The target was a pyridoxamine 5'-phosphate oxidase N-terminal domain-containing protein from Micrococcales, and the binder was a helical miniprotein of 84 residues.

Target sequence: MDETDHAADDTRLARGILDAATYVVLSTADADGVPWATPVWFAAERYRSLWWVSRPGARHSLNLAARPRFAAIAFDGAARPGTGQGLYLAGRATVVTAADDATHGLSLFTADLARQGADPFDPSLVGEGAAFRLYRAVVEQAWILDPRTGSDVRVPVTL

Starting binder sequence: SALSKLKEALKEVLEKSDTFEEFYKLLKGVDTKGLSELEKNVLEAIIIFYKNNPDKGIAMFKNLSKEERIEKVGRFANHASMFH

In silico complex, binder last:
Amino acid sequence: MDETDHAADDTRLARGILDAATYVVLSTADADGVPWATPVWFAAERYRSLWWVSRPGARHSLNLAARPRFAAIAFDGAARPGTGQGLYLAGRATVVTAADDATHGLSLFTADLARQGADPFDPSLVGEGAAFRLYRAVVEQAWILDPRTGSDVRVPVTL
Amino acid sequence: SALSKLKEALKEVLEKSDTFEEFYKLLKGVDTKGLSELEKNVLEAIIIFYKNNPDKGIAMFKNLSKEERIEKVGRFANHASMFH
Repeated sequence: MDETDHAADDTRLARGILDAATYVVLSTADADGVPWATPVWFAAERYRSLWWVSRPGARHSLNLAARPRFAAIAFDGAARPGTGQGLYLAGRATVVTAADDATHGLSLFTADLARQGADPFDPSLVGEGAAFRLYRAVVEQAWILDPRTGSDVRVPVTL
Repeated sequence: SALSKLKEALKEVLEKSDTFEEFYKLLKGVDTKGLSELEKNVLEAIIIFYKNNPDKGIAMFKNLSKEERIEKVGRFANHASMFH
């Protein structure tokens, strides 16, 4: 099997992890580099963007306002040791301010909540002046654990 | 539940209110001393929501029974508690 065949298999595996995940653990840092990690409920868009809703005063939101860099991980926290796989992500995330982008991202977020069985969500909860804001992460890099060797080696993957 | 004290306070406010204006005044006056940080954040989110959307508050009192209003605001609290 050549490198191209493994790449397609790896992409399929990584997409499967993201499709199955309800949350990612989002990692951010303040201006001094002090790290912060928090789960966020997200909606994925074409494996390129993640959308979520958070308070603008939350530490991860303040960190992103100062430094728009994130890392994230999706993994099965119930997996037994030695059996787990993970999707590791890195990129940039910002608050959504353009009205058309907000309408688009909120529609995706609402649809994802409905797909997961959550009660209807009023989008007026989110926006300028409201308690919550919409955020968009653009995934620039992704990795999985190498499925060929069974070792704890991260290999890059194109989502 | 994680929202039990807040939901009890919201129920009392809604039981005492016949109009949105009465509801909103009492809502802003809810005693927060016994509430958790999560409950305080959720209460704040509800106060901001009805400040920004008074038409939805008025419609709730026009169109829903007292029991339905309690249920609606309770679901709202559940939604607001999901975001951090």

The site on the target combined strand residues (Trp41, Val53, Ser54), helical residues (including Phe109, Ser124 and Leu125) and loops carrying Arg55, Asp119 to Asp122 and Gly129 to Phe132. All structures and effects were computed by comparing predicted complexes, and none was measured.

## Mutant 1: positions 45 and 56

The binder's alanine 45 was changed to leucine and lysine 56 to arginine. Ala45, in helix 3, had packed against target Phe132, while Lys56, in helix 4, made a salt bridge to target Asp122 and a hydrogen bond to Ser124. The pair was predicted to be a large loss for binding. No reliable complex emerged. Arginine preserved the charge, so crowding by leucine seemed the likelier cause, although the edits were not separated.

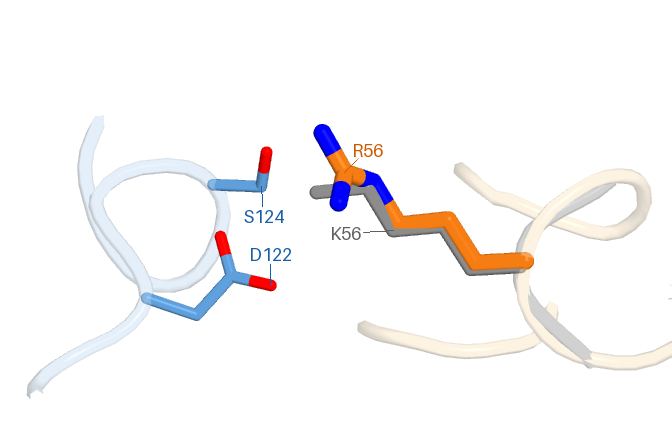
Lysine 56 to arginine, laid onto the earlier pose near target Asp122 and Ser124, with the old side chain gray, the new one orange and target residues blue. Each close-up shows one of several predicted models, with close polar atoms joined by dashes; the discussion ignores those that don't recur across predictions.

## Mutant 2: position 48

Isoleucine 48, which rested on target Ala130 and Ala131 from helix 3, became methionine. The predicted binding outlook was negative. The binder's placement became uncertain, perhaps because flexible methionine fitted these small residues less snugly than branched isoleucine.

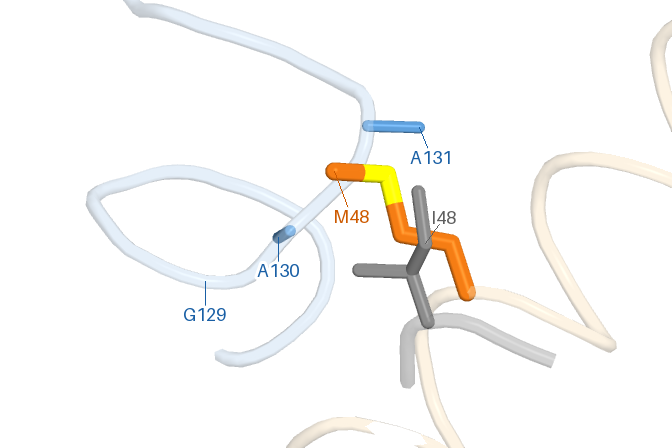
Isoleucine 48 to methionine beside target Gly129, Ala130 and Ala131.

## Mutant 3: position 83

In the binder's tail, phenylalanine 83 was changed to leucine. Its ring had contacted target Val53, Phe109, Phe121 and Phe132. The substitution reduced predicted affinity. Leucine reached the same residues, but probably filled this aromatic pocket less completely.

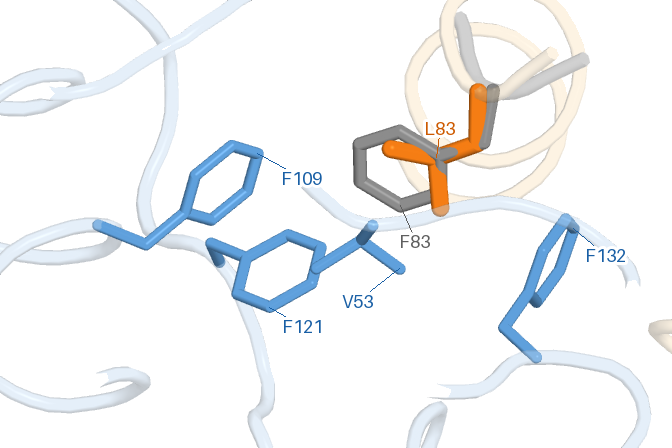
Phenylalanine 83 to leucine among target Val53, Phe109, Phe121 and Phe132.

## Mutant 4: position 53

The binder's asparagine 53, a loop residue that only grazed target Ser124, became aspartate. With this edit, the modelled interaction was undermined. Aspartate made no lasting contact, and binder Asn41 lost its backbone hydrogen bond to target Arg55. A negative charge may have been unwelcome in the neighborhood of target Asp122.

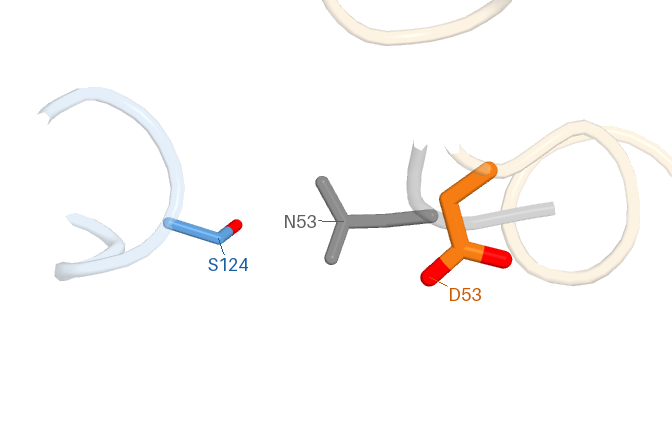
Asparagine 53 to aspartate near target Ser124.

## Mutant 5: position 45

Alanine 45, lying against target Phe132, was changed to tyrosine. In the prediction, this mutant looked like a much worse binder than the best design so far. It had no dependable binding position, suggesting that a ring could not fit where a methyl group had sat.

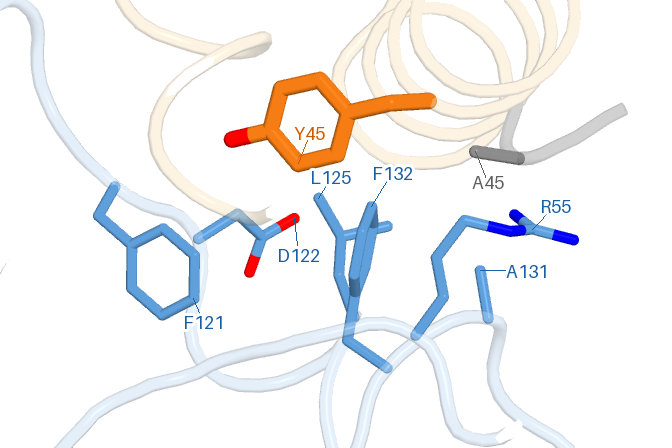
Alanine 45 to tyrosine with target Phe121, Leu125, Ala131 and Phe132.

## Mutant 6: position 49

Phenylalanine 49 in helix 3, which covered target Asp122, Ser124 and Leu125, became serine. The edit was a large computed loss for binding. The complex could not be modelled with confidence. Small, polar serine presumably could not replace the ring's broad packing surface.

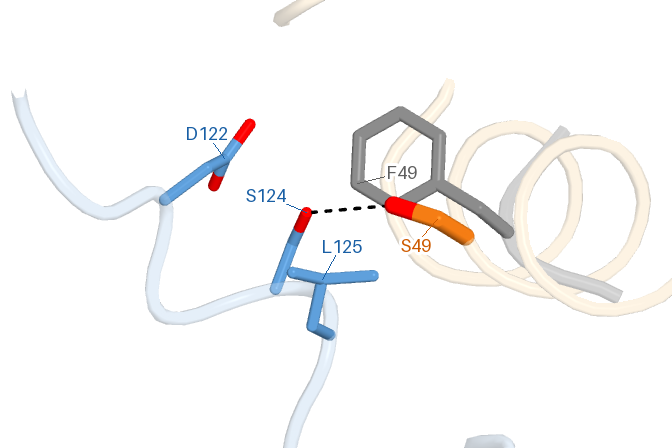
Phenylalanine 49 to serine near target Asp122, Ser124 and Leu125.

## Mutant 7: positions 74 and 84

Glycine 74 was changed to phenylalanine and histidine 84 to glutamine. Gly74, in helix 5, had no regular target contact, and the terminal His84 formed a backbone-to-backbone hydrogen bond with target Arg55. The predicted binding outlook was positive, and both edits were carried forward.

Gln84 kept that bond, Phe74 made no lasting contact, and binder Asn41 lost its backbone bond to Arg55. The contacts therefore did not explain the gain. Replacing glycine often steadies a helix, but neither edit could be credited alone.

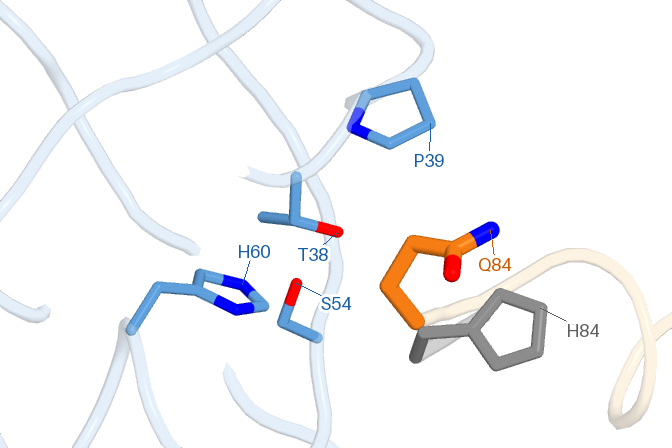
Histidine 84 to glutamine near target Thr38, Pro39, Ser54 and His60.

## Mutant 8: position 45

Alanine 45, still touching target Phe132, became phenylalanine. The substitution sharply reduced predicted affinity. As with tyrosine, no convincing complex formed, which pointed to the ring's bulk rather than tyrosine's hydroxyl as the problem.

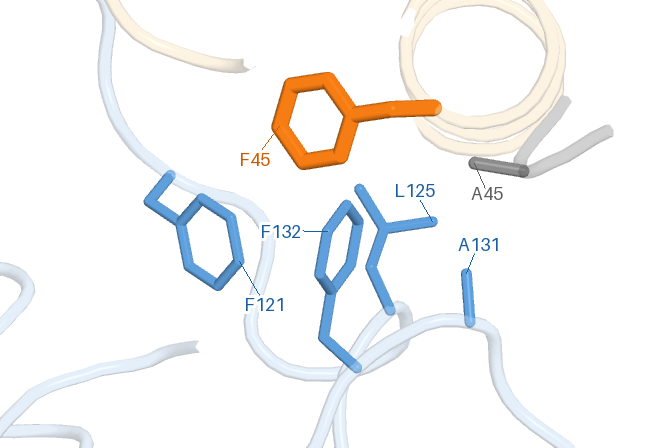
Alanine 45 to phenylalanine with target Phe121, Leu125, Ala131 and Phe132.

## Mutant 9: position 84

Glutamine 84, bonded through its backbone to target Arg55, was changed to proline. The modelled strength of the interaction was essentially undisturbed, and glutamine was retained. Proline kept the bond, added a backbone hydrogen bond to target Ser54 and packed against His60, while binder Ile48 lost contact with target Ala131. These changes may have offset one another.

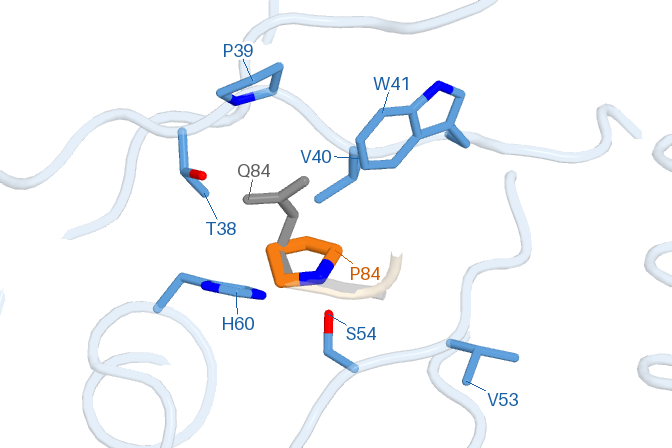
Glutamine 84 to proline near target Trp41, Val53, Ser54 and His60.

## Mutant 10: positions 45 and 83

Alanine 45 became isoleucine and phenylalanine 83 became glutamate. Both original residues had touched target Phe132, and Phe83 also met Val53 and Phe109. The modelled mutant looked like a far poorer binder than the best design so far. It could not be placed reliably. Either crowding at position 45 or a charge in the hydrophobic pocket could have been responsible.

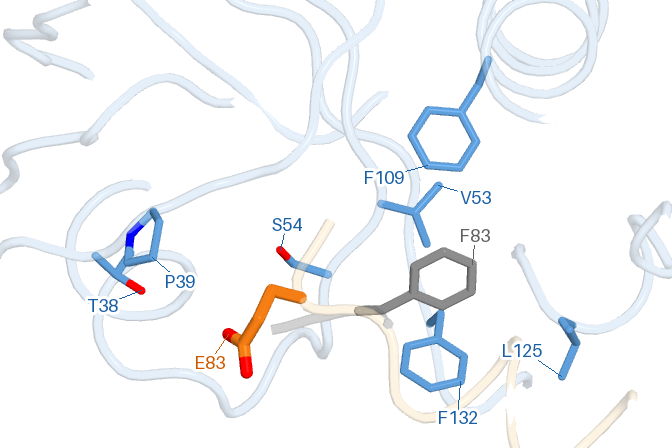
Phenylalanine 83 to glutamate, laid onto the earlier pose near target Val53, Phe109 and Phe132.

## Mutant 11: position 79

Histidine 79 in helix 5 was changed to leucine. It had hydrogen-bonded to the backbone of target Asp119 and Pro120, and packed against both and Phe121. The edit was a predicted gain for binding and was kept.

Leucine touched only Phe121. Target Ser124 gained a hydrogen bond from binder Asn53, but lost its contacts with binder Phe49 and Lys56. A nonpolar side chain may have suited Phe121 better, although the contacts offered no clear explanation.

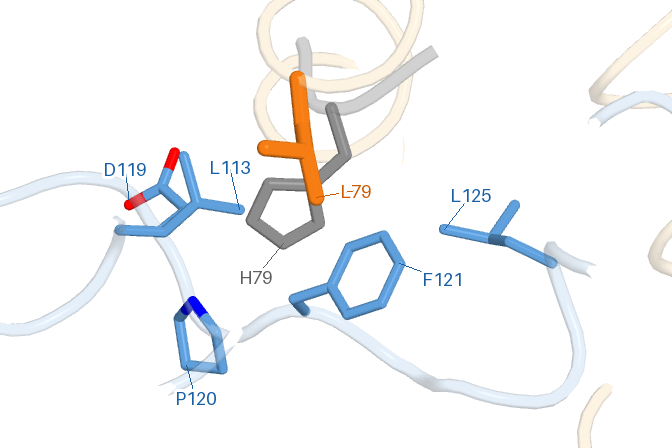
Histidine 79 to leucine near target Asp119, Pro120 and Phe121.

## Mutant 12: position 75

Arginine 75, which lay against target Asp119 from helix 5, became threonine. The computed binding outlook was strongly negative. Threonine still touched Asp119, and binder Lys56 regained its bond to target Ser124. The likely cost was the removal of a long, positive side chain beside an acidic residue.

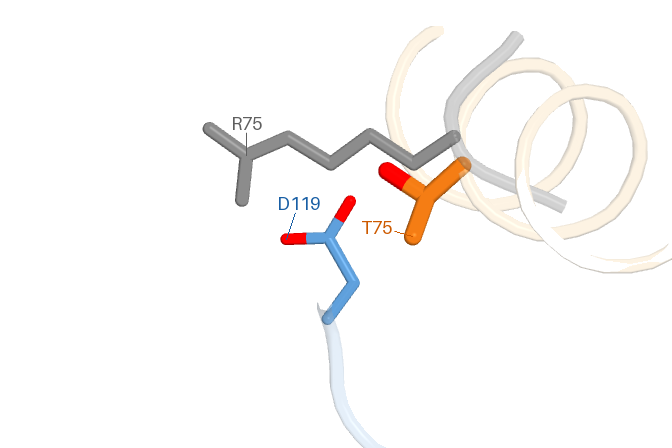
Arginine 75 to threonine beside target Asp119.

## Mutant 13: position 56

Lysine 56, the salt-bridge partner of target Asp122, was changed to leucine. The substitution greatly reduced expected affinity. Leucine scarcely reached Asp122 and could not pair with its charge, implying that the salt bridge mattered.

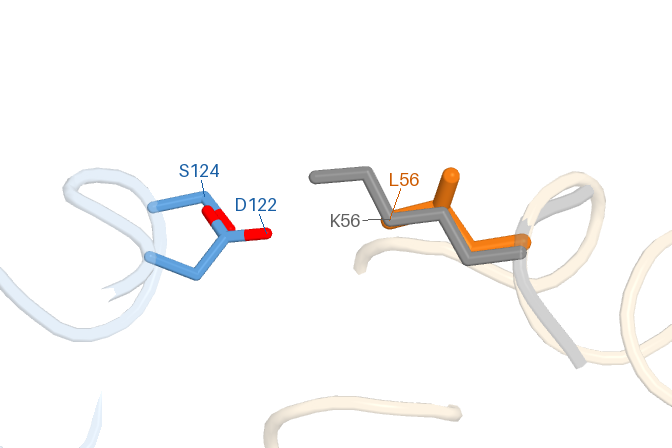
Lysine 56 to leucine near target Asp122 and Ser124.

## Mutant 14: position 80

Alanine 80 in helix 5, packed against target Phe132, became glutamine. As a result, the predicted interaction was severely undermined. No trustworthy arrangement was found, possibly because the amide lacked hydrogen-bonding partners on this nonpolar surface.

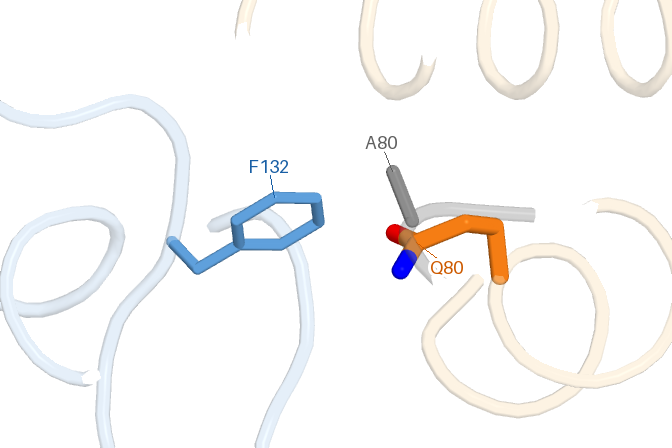
Alanine 80 to glutamine beside target Phe132.

## Mutant 15: positions 49 and 75

Phenylalanine 49 was changed to aspartate and arginine 75 to lysine. Phe49 had packed on target Asp122 and Leu125, and Arg75 on Asp119. In the prediction, the mutant looked like a much weaker binder than the best design so far.

Asp49 only brushed Leu125, Lys75 hardly met Asp119, and binder Asn53 lost its bond to target Ser124. Exchanging a ring for a negative charge near Asp122 was probably costly, but the lysine's share remained unknown.

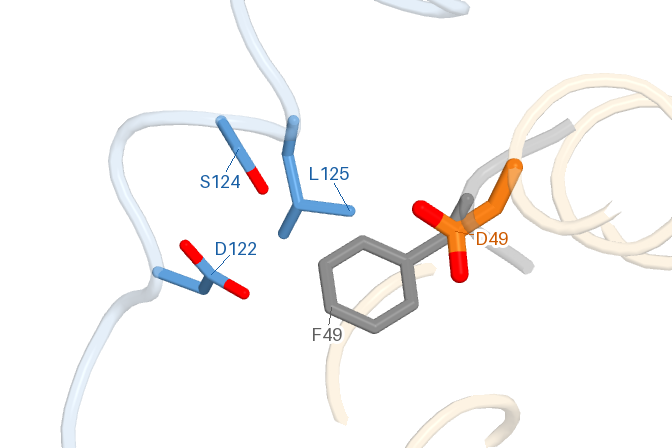
Phenylalanine 49 to aspartate near target Asp122, Ser124 and Leu125.

## Mutant 16: position 80

Alanine 80, which contacted only target Phe132, became leucine. The edit was a computed gain for binding and was kept. Leucine reached both Leu125 and Phe132 of the target, although binder Leu79 lost contact with Phe121. Given the glutamine result, there appeared to be room here for a larger side chain, provided it was hydrophobic.

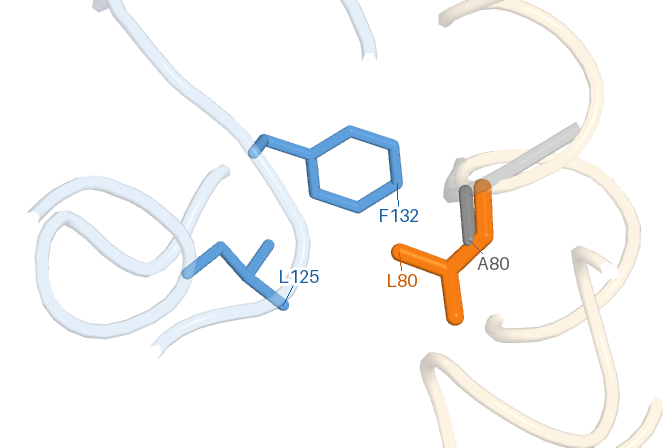
Alanine 80 to leucine against target Leu125 and Phe132.

## What the target favored

Mutant 16 was the best design overall. It carried Phe74, Leu79, Leu80 and Gln84, and was predicted to bind far better than the starting design, with a confidently modelled interface.

Final binder sequence: SALSKLKEALKEVLEKSDTFEEFYKLLKGVDTKGLSELEKNVLEAIIIFYKNNPDKGIAMFKNLSKEERIEKVFRFANLLSMFQ

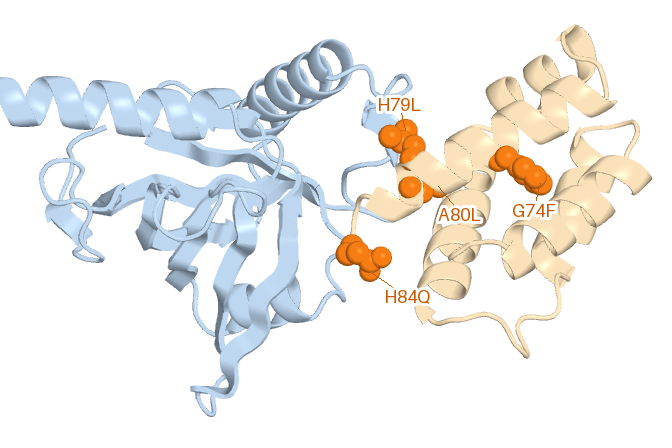
The final complex, with the target pale blue, the binder pale orange and side chains that differ from the start as orange spheres.

The predictions favored a hydrophobic center built around target Phe132 and Leu125. On the binder, this meant a small alanine at 45, branched isoleucine at 48, leucine at 80 and aromatic rings at 49 and 83. Leucine was preferred to histidine at 79, although it ended without a direct contact, and position 84 accepted glutamine or proline about equally.

Around that center, the predictions favored positive side chains opposite the target's aspartates. In the final model, binder Lys56 formed a salt bridge with Asp122 and Arg75 with Asp119, while binder Asn52 and Asn53 hydrogen-bonded to the target's Gly129 backbone and Ser124, respectively. The changes to avoid were bulk at 45, methionine at 48, smaller or polar replacements at 49 and 83, a polar amide at 80, a negative charge at 53, and loss of the positive charge at 56 or 75.